Our starting design was a minibinder of 68 residues, modeled with two helices and their connecting loop lying against NADH-quinone oxidoreductase subunit E from Phyllobacteriaceae.

Here is the target: MSDVAAPVVETKPTTDRAQKPAAEPTTIAPEDFRKPSAIAKPAEADDLKLISGVGPRIEGVLHSLGIYTFAQIAEWQAPEIAWVDDYLNFRGRVARDNWIAQAGALADGGLEEYQRRFGKSPR

And here is the starting binder: PSPADLAEMAILREIIAILKGISEELMRTLLELPDEEEEAIERTKSASIQTRDEVYRLRARLAKLKAQ

Predicted complex (target, then binder):
């Protein structure tokens, strides 16, 4: 039983579903990056910090870019993801931290839907 | 593109590379500043945005020249 201390679960490739990293910017040239569409500050902005990987400082930067809502982030396509990733020096972290799926859940049904999809509370 | 366009493209690539490096340094500084440094955070954020806007404008100019 030499590998009982190293559970086989650790070998399950969570990345099986992410074998095609659609958010990886390797296929998008920098001239094709697209700055995300901005909106005017809404009366009630979403708390973007609920997205894992978005802290207060990153939220402030997103606000300066006119990004205030989960719906905006949920609609980003590969060109916008690449633009934000490049601007923040994240080197693919937007995709690795799964910002799009988190924003989509929060936009679709708030904390309840997030809990349903991810099995935990944001933060 | 004309010979003048090709020369402009080379200059734009050089300027973009320099500004991109500055933008990366500004973002690193912005993310590392202590929360108490509110004025420095706002100045650095403003500078970061201005620098990135310039990079974006120059990349658009470069793309236009490449399409000719």
């Amino acid at each position: 039983m030499s590998d009982v201390a190293a559970p086989v679960v650790e070998t399950k490739p969570t990345t099986d579903r992410a074998q095609k990293p659609a958010a990886e910017p390797t296929t998008i040239a920098p001239e094709d990056f697209r700055k995300p569409s901005a909106i005017a500050k809404p009366a009630e902005a979403d708390d973007l910090k609920l997205i894992s990987g978005v802290g207060p400082r990153i939220e402030g930067v997103l606000h300066s870019l006119g990004i205030y809502t989960f719906a905006q982030i949920a609609e980003w396509q590969a060109p916008e993801i690449a633009w934000v990733d490049d601007y923040l020096n994240f080197r693919g972290r937007v995709a690795r931290d799964n910002w799009i799926a988190q924003a989509g859940a929060l936009a679709d049904g708030g904390l309840e839907e997030y809990q349903r999809r991810f099995g935990k509370s944001p933060r | 593109p004309s010979p003048a366009d090709l020369a402009e493209m080379a200059i734009l690539r050089e300027i973009i590379a320099i500004l991109k490096g500055i933008s990366e340094e500004l973002m690193r500084t912005l993310l590392e500043l202590p929360d108490e440094e509110e004025e420095a955070i706002e100045r650095t954020k403003s500078a970061s945005i201005q620098t990135r806007d310039e990079v974006y404008r120059l990349r658009a100019r470069l793309a236009k020249l490449k399409a000719q």

All the structures and effects on binding here were computed, and none has been checked by experiment.

The binder's first helix lay against target residues Asp86 to Asn89. Its end, the loop and the start of the second helix gathered around target Arg57. The second helix then ran past target Ser64 and Tyr87 toward Pro30 and Glu31. Each mutant was made from, and compared with, the best design up to that point, which I'll call the working design.

## Lys45→Tyr

We begin on the second helix with Lys45→Tyr, which ranked worse. The lysine had rested against target Ser64. With tyrosine there, no reliable pose emerged, so the contacts could not tell us why. The lysine stayed.

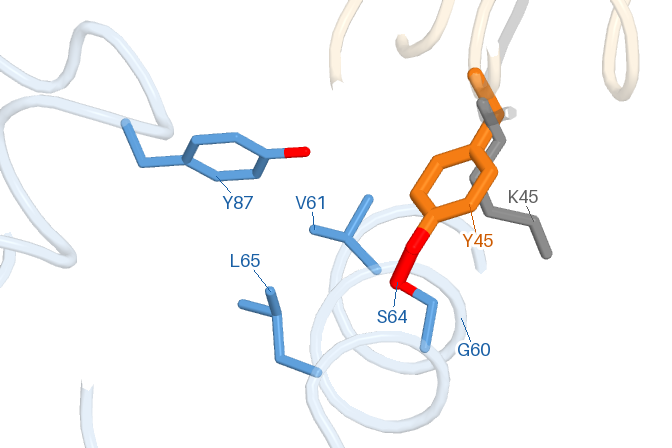
Lys45→Tyr, with the old side chain in gray, the new one in orange, and target Gly60, Val61, Ser64, Leu65 and Tyr87 in blue. The close-ups each come from a single predicted structure, whose polar contacts are dashed; the text goes by what most predictions agree on, which may be fewer bonds.

## Arg52→Trp

Two turns along, Arg52→Trp had a positive predicted effect. The arginine had formed a salt bridge with target Asp86 and leaned on Tyr87. Tryptophan lay against both and also reached target Trp83. Elsewhere, binder Glu24 lost a backbone hydrogen bond to target Asn89, and binder Met27 lost touch with that residue. A broad ring beside the target's aromatics apparently outweighed those losses, and this mutant became the working design.

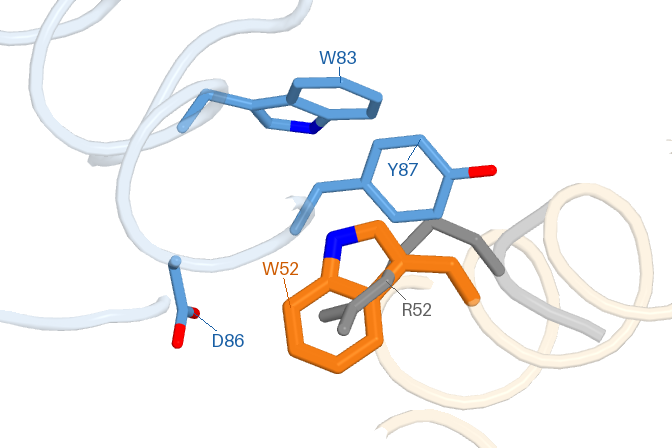
Arg52→Trp beside target Trp83, Asp86 and Tyr87.

## Leu31→Asp

At the end of the first helix, Leu31→Asp ranked far worse and was dropped. Leucine had nestled against target Arg57 and Ile58, whereas the mutant could not be placed with confidence. You might expect an acid to suit a nearby arginine, but arginine also has a hydrocarbon stem. Together with the isoleucine, that stem probably called for a nonpolar partner.

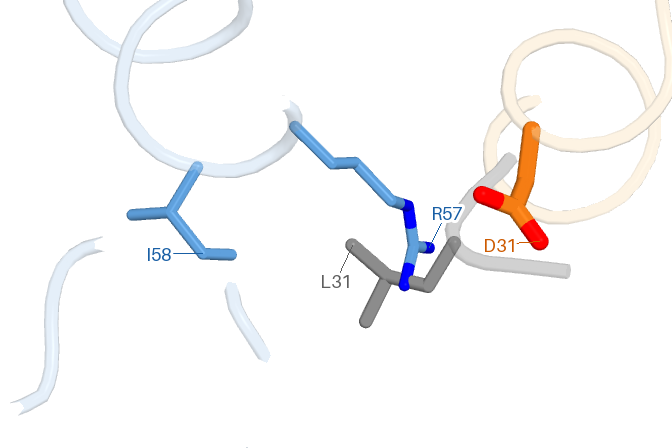
Leu31→Asp with target Arg57 and Ile58.

## Glu24→Arg

Reversing a charge on the first helix, Glu24→Arg, left the ranking about the same. Glutamate had rested on target Asn89. Arginine hydrogen-bonded to it, but also brought a positive charge close to target Arg91, and binder Lys20 lost its salt bridge to target Asp86. The gain and the costs may have canceled, and the swap was not kept.

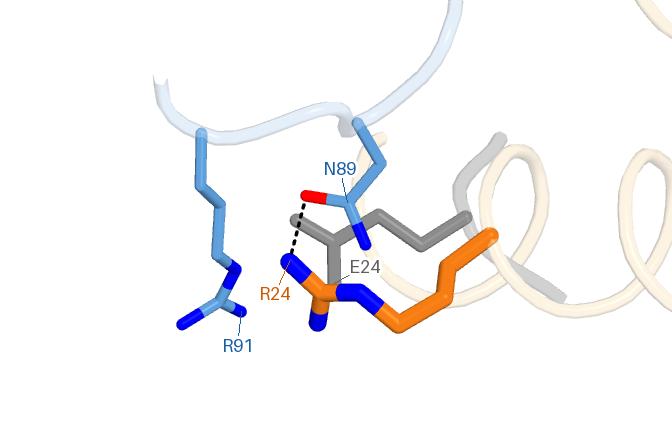
Glu24→Arg near target Asn89 and Arg91.

## Leu31→Glu

For Leu31→Glu, the predicted effect was negative. Where leucine had covered target Arg57 and Ile58, glutamate only grazed the arginine. Binder Ile41 also came away from that arginine, and binder Lys45 lost a hydrogen bond it had been making to target Ser64. Both acids had now fallen short here, suggesting that hydrophobic packing mattered more than an opposite charge. Leucine remained.

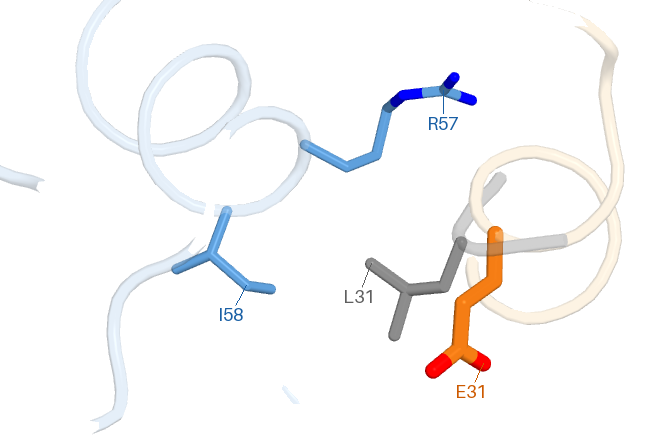
Leu31→Glu alongside target Arg57 and Ile58.

## Ser48→Tyr

Back on the second helix, Ser48→Tyr ranked far better. Serine had touched and hydrogen-bonded to target Tyr87. The new tyrosine still lay against that residue, bonded to its backbone, and reached target Asn89 with a further hydrogen bond.

The surrounding interface shifted too. Binder Ser23 gained a hydrogen bond to target Asn89, binder Glu24 formed a salt bridge with target Arg91, and binder Met27 traded target Tyr87 for Ile58. Binder Lys45 lost its bond to target Ser64, and binder Ile49 its contact with target Leu65. My reading is that a long aromatic side chain with a polar tip helped seat both helices. The swap joined Trp52 in the working design.

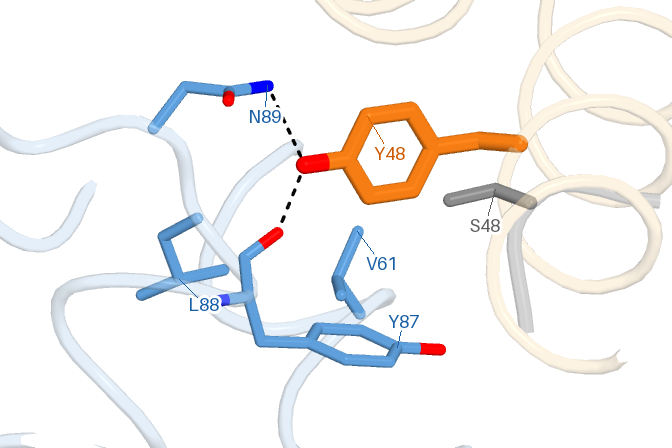
Ser48→Tyr among target Val61, Tyr87, Leu88 and Asn89.

## Glu24→Phe

Glu24→Phe made little difference to the ranking. The glutamate had by now been touching target Asn89 and pairing with Arg91, while phenylalanine merely brushed Asn89. That salt bridge therefore seemed to contribute little, as often happens with charges exposed to water. The working design kept its glutamate.

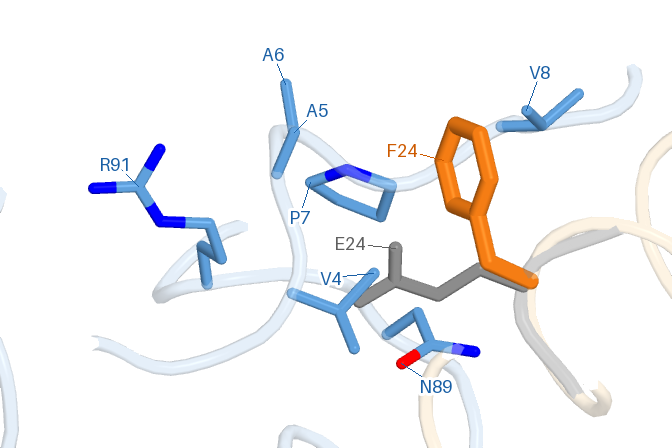
Glu24→Phe with target Asn89, Arg91 and the stretch from Val4 to Val8.

## Leu30→Met

Near the end of the first helix, the predicted effect of Leu30→Met was neutral. Both residues made a backbone hydrogen bond to target Arg57 and lay against it. Methionine also reached target Val61, without evident benefit. One sizable nonpolar side chain seemed to serve as well as the other, and leucine stayed.

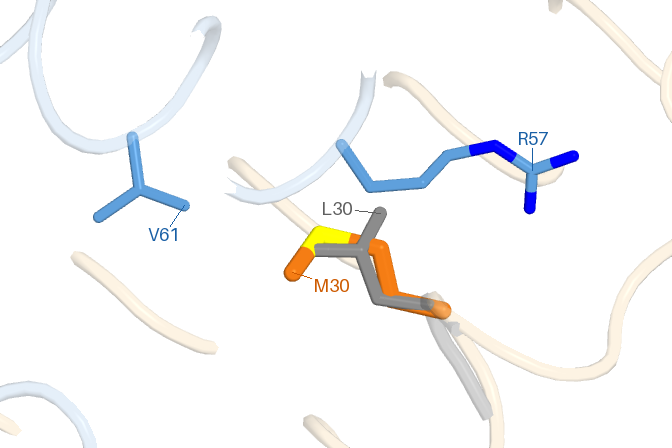
Leu30→Met next to target Arg57 and Val61.

## Ile49→Trp

Ile49→Trp, on the second helix, had a strongly negative predicted effect and was discarded. Isoleucine had sat against target Ser64. Tryptophan gave up that contact and only skimmed target Tyr87. Perhaps the large ring could not fit where isoleucine had, although these contacts alone did not explain so large a drop.

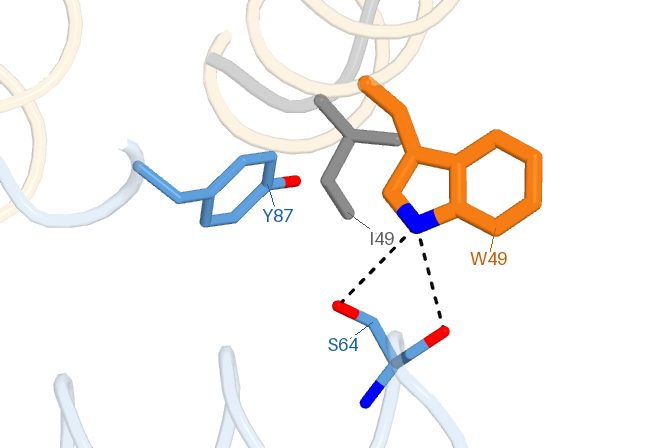
Ile49→Trp with target Ser64 and Tyr87.

## Lys45→Asn

The Lys45→Asn mutant ranked about level with the working design and was not adopted. Lysine, by this stage, had been resting on target Gly60. Asparagine instead hydrogen-bonded to target Ser64, while binder Tyr48 picked up target Val61 and binder Ile49 picked up target Tyr87. Notice that new contacts did not automatically mean a better design.

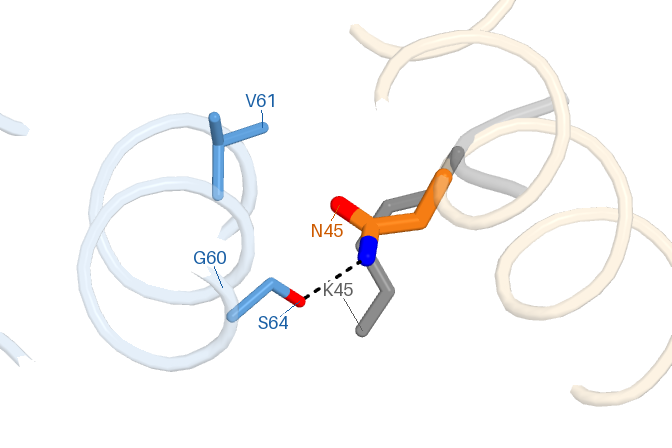
Lys45→Asn beside target Gly60, Val61 and Ser64.

## Tyr56→Pro

With Tyr56→Pro, within the second helix, the design ranked far worse. Tyrosine had both packed against target Trp83 and hydrogen-bonded to it, whereas proline made no lasting contact. Binder Ala63 came to touch target Glu31, but binder Ser23 lost its bond to target Asn89. Proline lacks the backbone amide hydrogen that a helix relies on, so helix distortion was a likely cause. Tyrosine was retained.

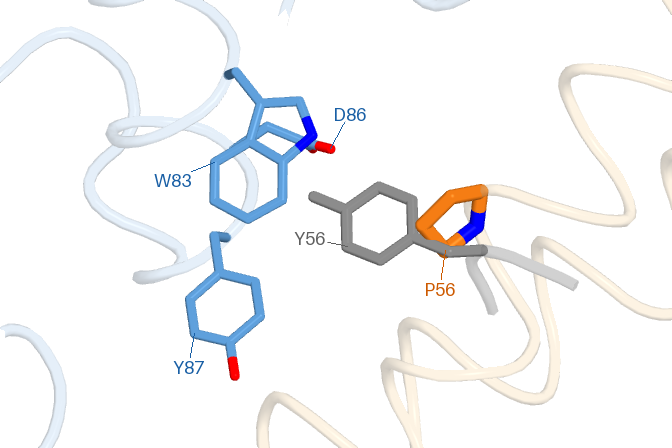
Tyr56→Pro near target Trp83, Asp86 and Tyr87.

## Met27→Tyr

On the first helix, Met27→Tyr ranked far worse. Methionine had lain against target Ile58, and tyrosine extended that contact to Leu88 and Asn89. Binder Ala63 and Lys66 also gained packing against target Glu31. Nearby, however, binder Ser23 lost its bond to target Asn89, and binder Leu30 and Leu31 lost their packing against target Arg57 and Ile58, respectively. The rigid ring may have pried its neighbors away, and the swap was set aside.

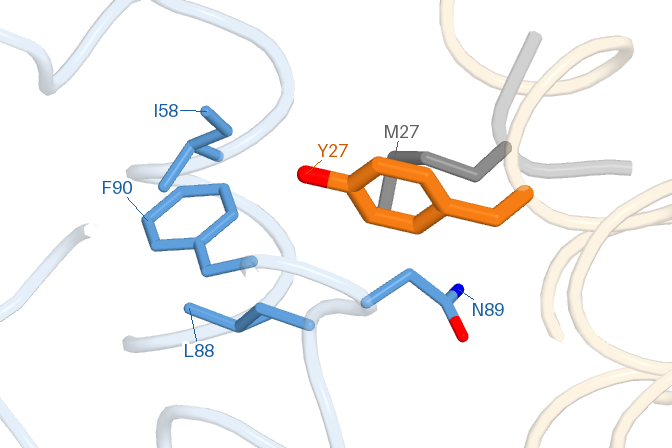
Met27→Tyr among target Ile58, Leu88, Asn89 and Phe90.

## Ala63→Tyr

Toward the far end of the second helix, Ala63→Tyr ranked better. Alanine had made no consistent contact with the target. Tyrosine reached across to target Pro30 and Glu31. Aromatic rings often sit well against proline, so this plausibly added useful packing at the edge of the interface. It was carried forward with Tyr48 and Trp52.

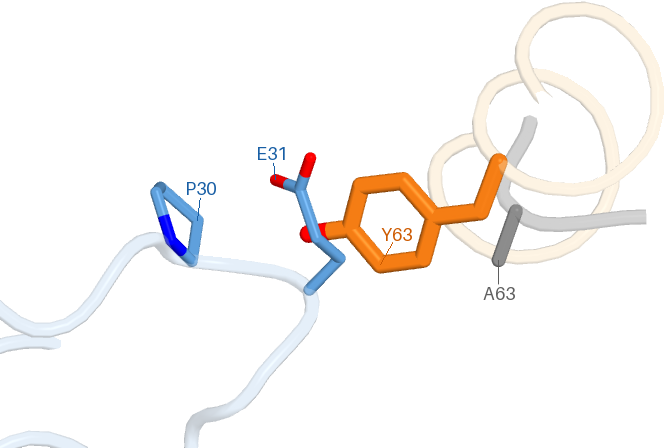
Ala63→Tyr with target Pro30 and Glu31.

## Leu30→Asn

The predicted effect of Leu30→Asn was negative. Asparagine preserved the backbone hydrogen bond to target Arg57 but lost leucine's packing against it, and binder Leu31 slipped off target Ile58. Recall that methionine had kept both the packing and the ranking. Together, these mutants suggested that the position needed a nonpolar side chain, and leucine held its place.

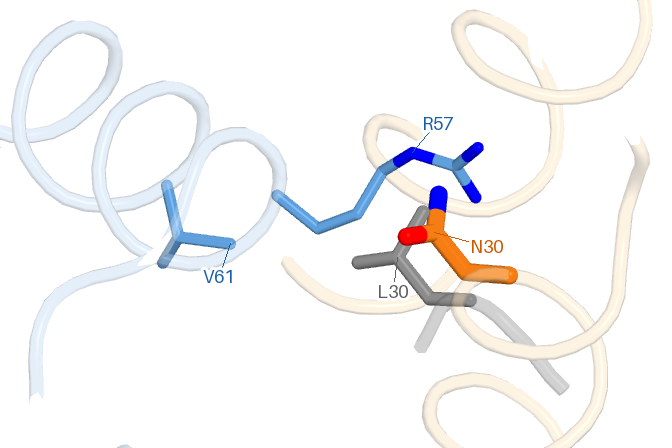
Leu30→Asn alongside target Arg57 and Val61.

## Lys45→Arg

Lys45→Arg brought no real change in rank, and lysine stayed. Arginine kept the contact with target Gly60 and added Val61. Lysine, asparagine and arginine had thus all fared alike, so the position appeared tolerant of polar side chains, though not of tyrosine's bulky ring.

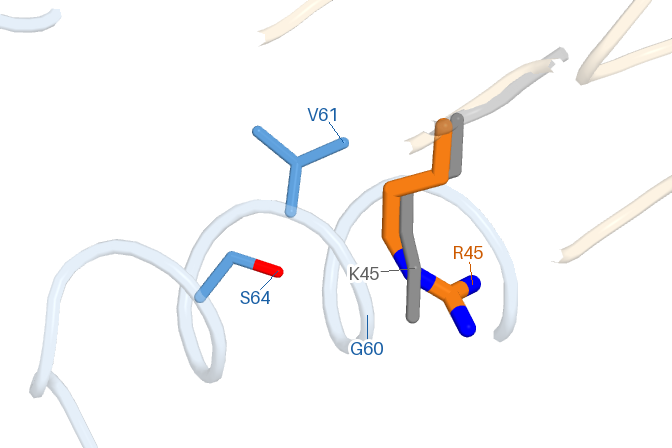
Lys45→Arg next to target Gly60, Val61 and Ser64.

## Met27→Glu

For Met27→Glu, the predicted effect was strongly negative, and methionine remained. It had been lying against target Ile58, while the mutant gave no trustworthy pose from which to read contacts. A reasonable guess is that a charge was costly against this hydrophobic surface.

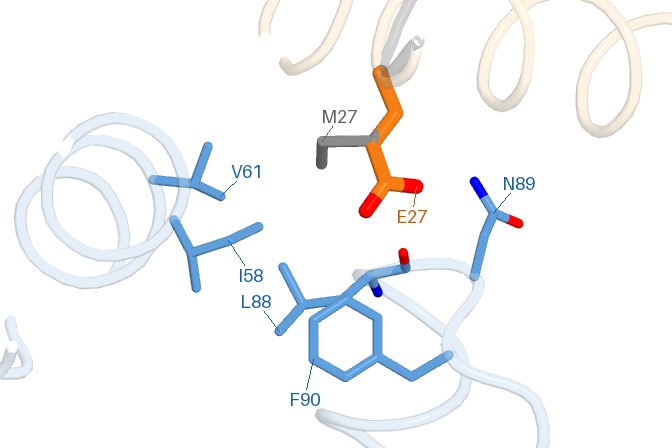
Met27→Glu laid onto the earlier design's pose, with target Ile58, Val61, Leu88, Asn89 and Phe90.

## Tyr56→Glu

Tyr56→Glu ranked about the same and was not taken up. Tyrosine had rested on target Trp83 and hydrogen-bonded to both Trp83 and Asp86. Glutamate made only glancing contact with target Lys35, Trp83 and Tyr87. Since the tyrosine's contacts could go so cheaply, the earlier drop with proline more likely came from its effect on the helix.

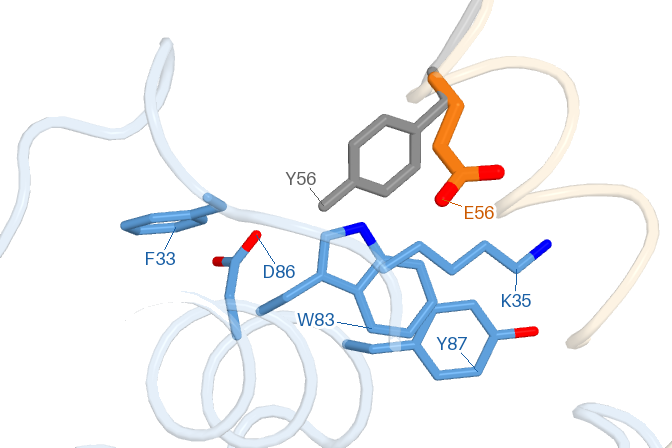
Tyr56→Glu with target Phe33, Lys35, Trp83, Asp86 and Tyr87.

## What the predictions favored

The best design overall carried Ser48→Tyr/Arg52→Trp/Ala63→Tyr. It ranked far better than the start, and its interface was predicted with confidence.

Here is its sequence: PSPADLAEMAILREIIAILKGISEELMRTLLELPDEEEEAIERTKSAYIQTWDEVYRLRARLYKLKAQ

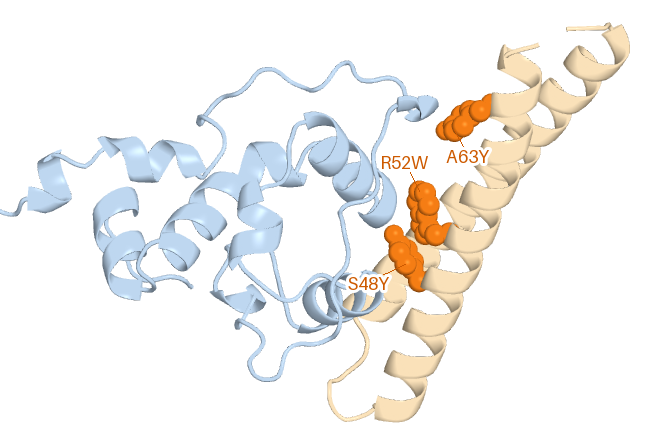
The whole final complex, with the target in pale blue, the binder in pale orange, and the side chains changed by Ser48→Tyr/Arg52→Trp/Ala63→Tyr as orange spheres.

So what did this target want from a binder? The predictions favored aromatic side chains at particular sites on the second helix. Tyrosine at 48 gave the largest gain, bonding to target Tyr87 and Asn89. Tryptophan at 52 lay against target Asp86 and Tyr87, and tyrosine at 63 covered target Pro30 and Glu31.

On the first helix, they favored nonpolar side chains against target Arg57 and Ile58: methionine at 27, leucine or methionine at 30, and leucine at 31. Binder positions 24, 45 and 56 allowed more freedom, each accepting some change with little predicted effect.

The predictions argued against acids at binder positions 27 and 31, asparagine at 30, and proline within the helix at 56. They also disfavored tyrosine at 27 or 45 and tryptophan in place of isoleucine at 49, so large rings seemed useful only where the target offered both room and a surface to lie against.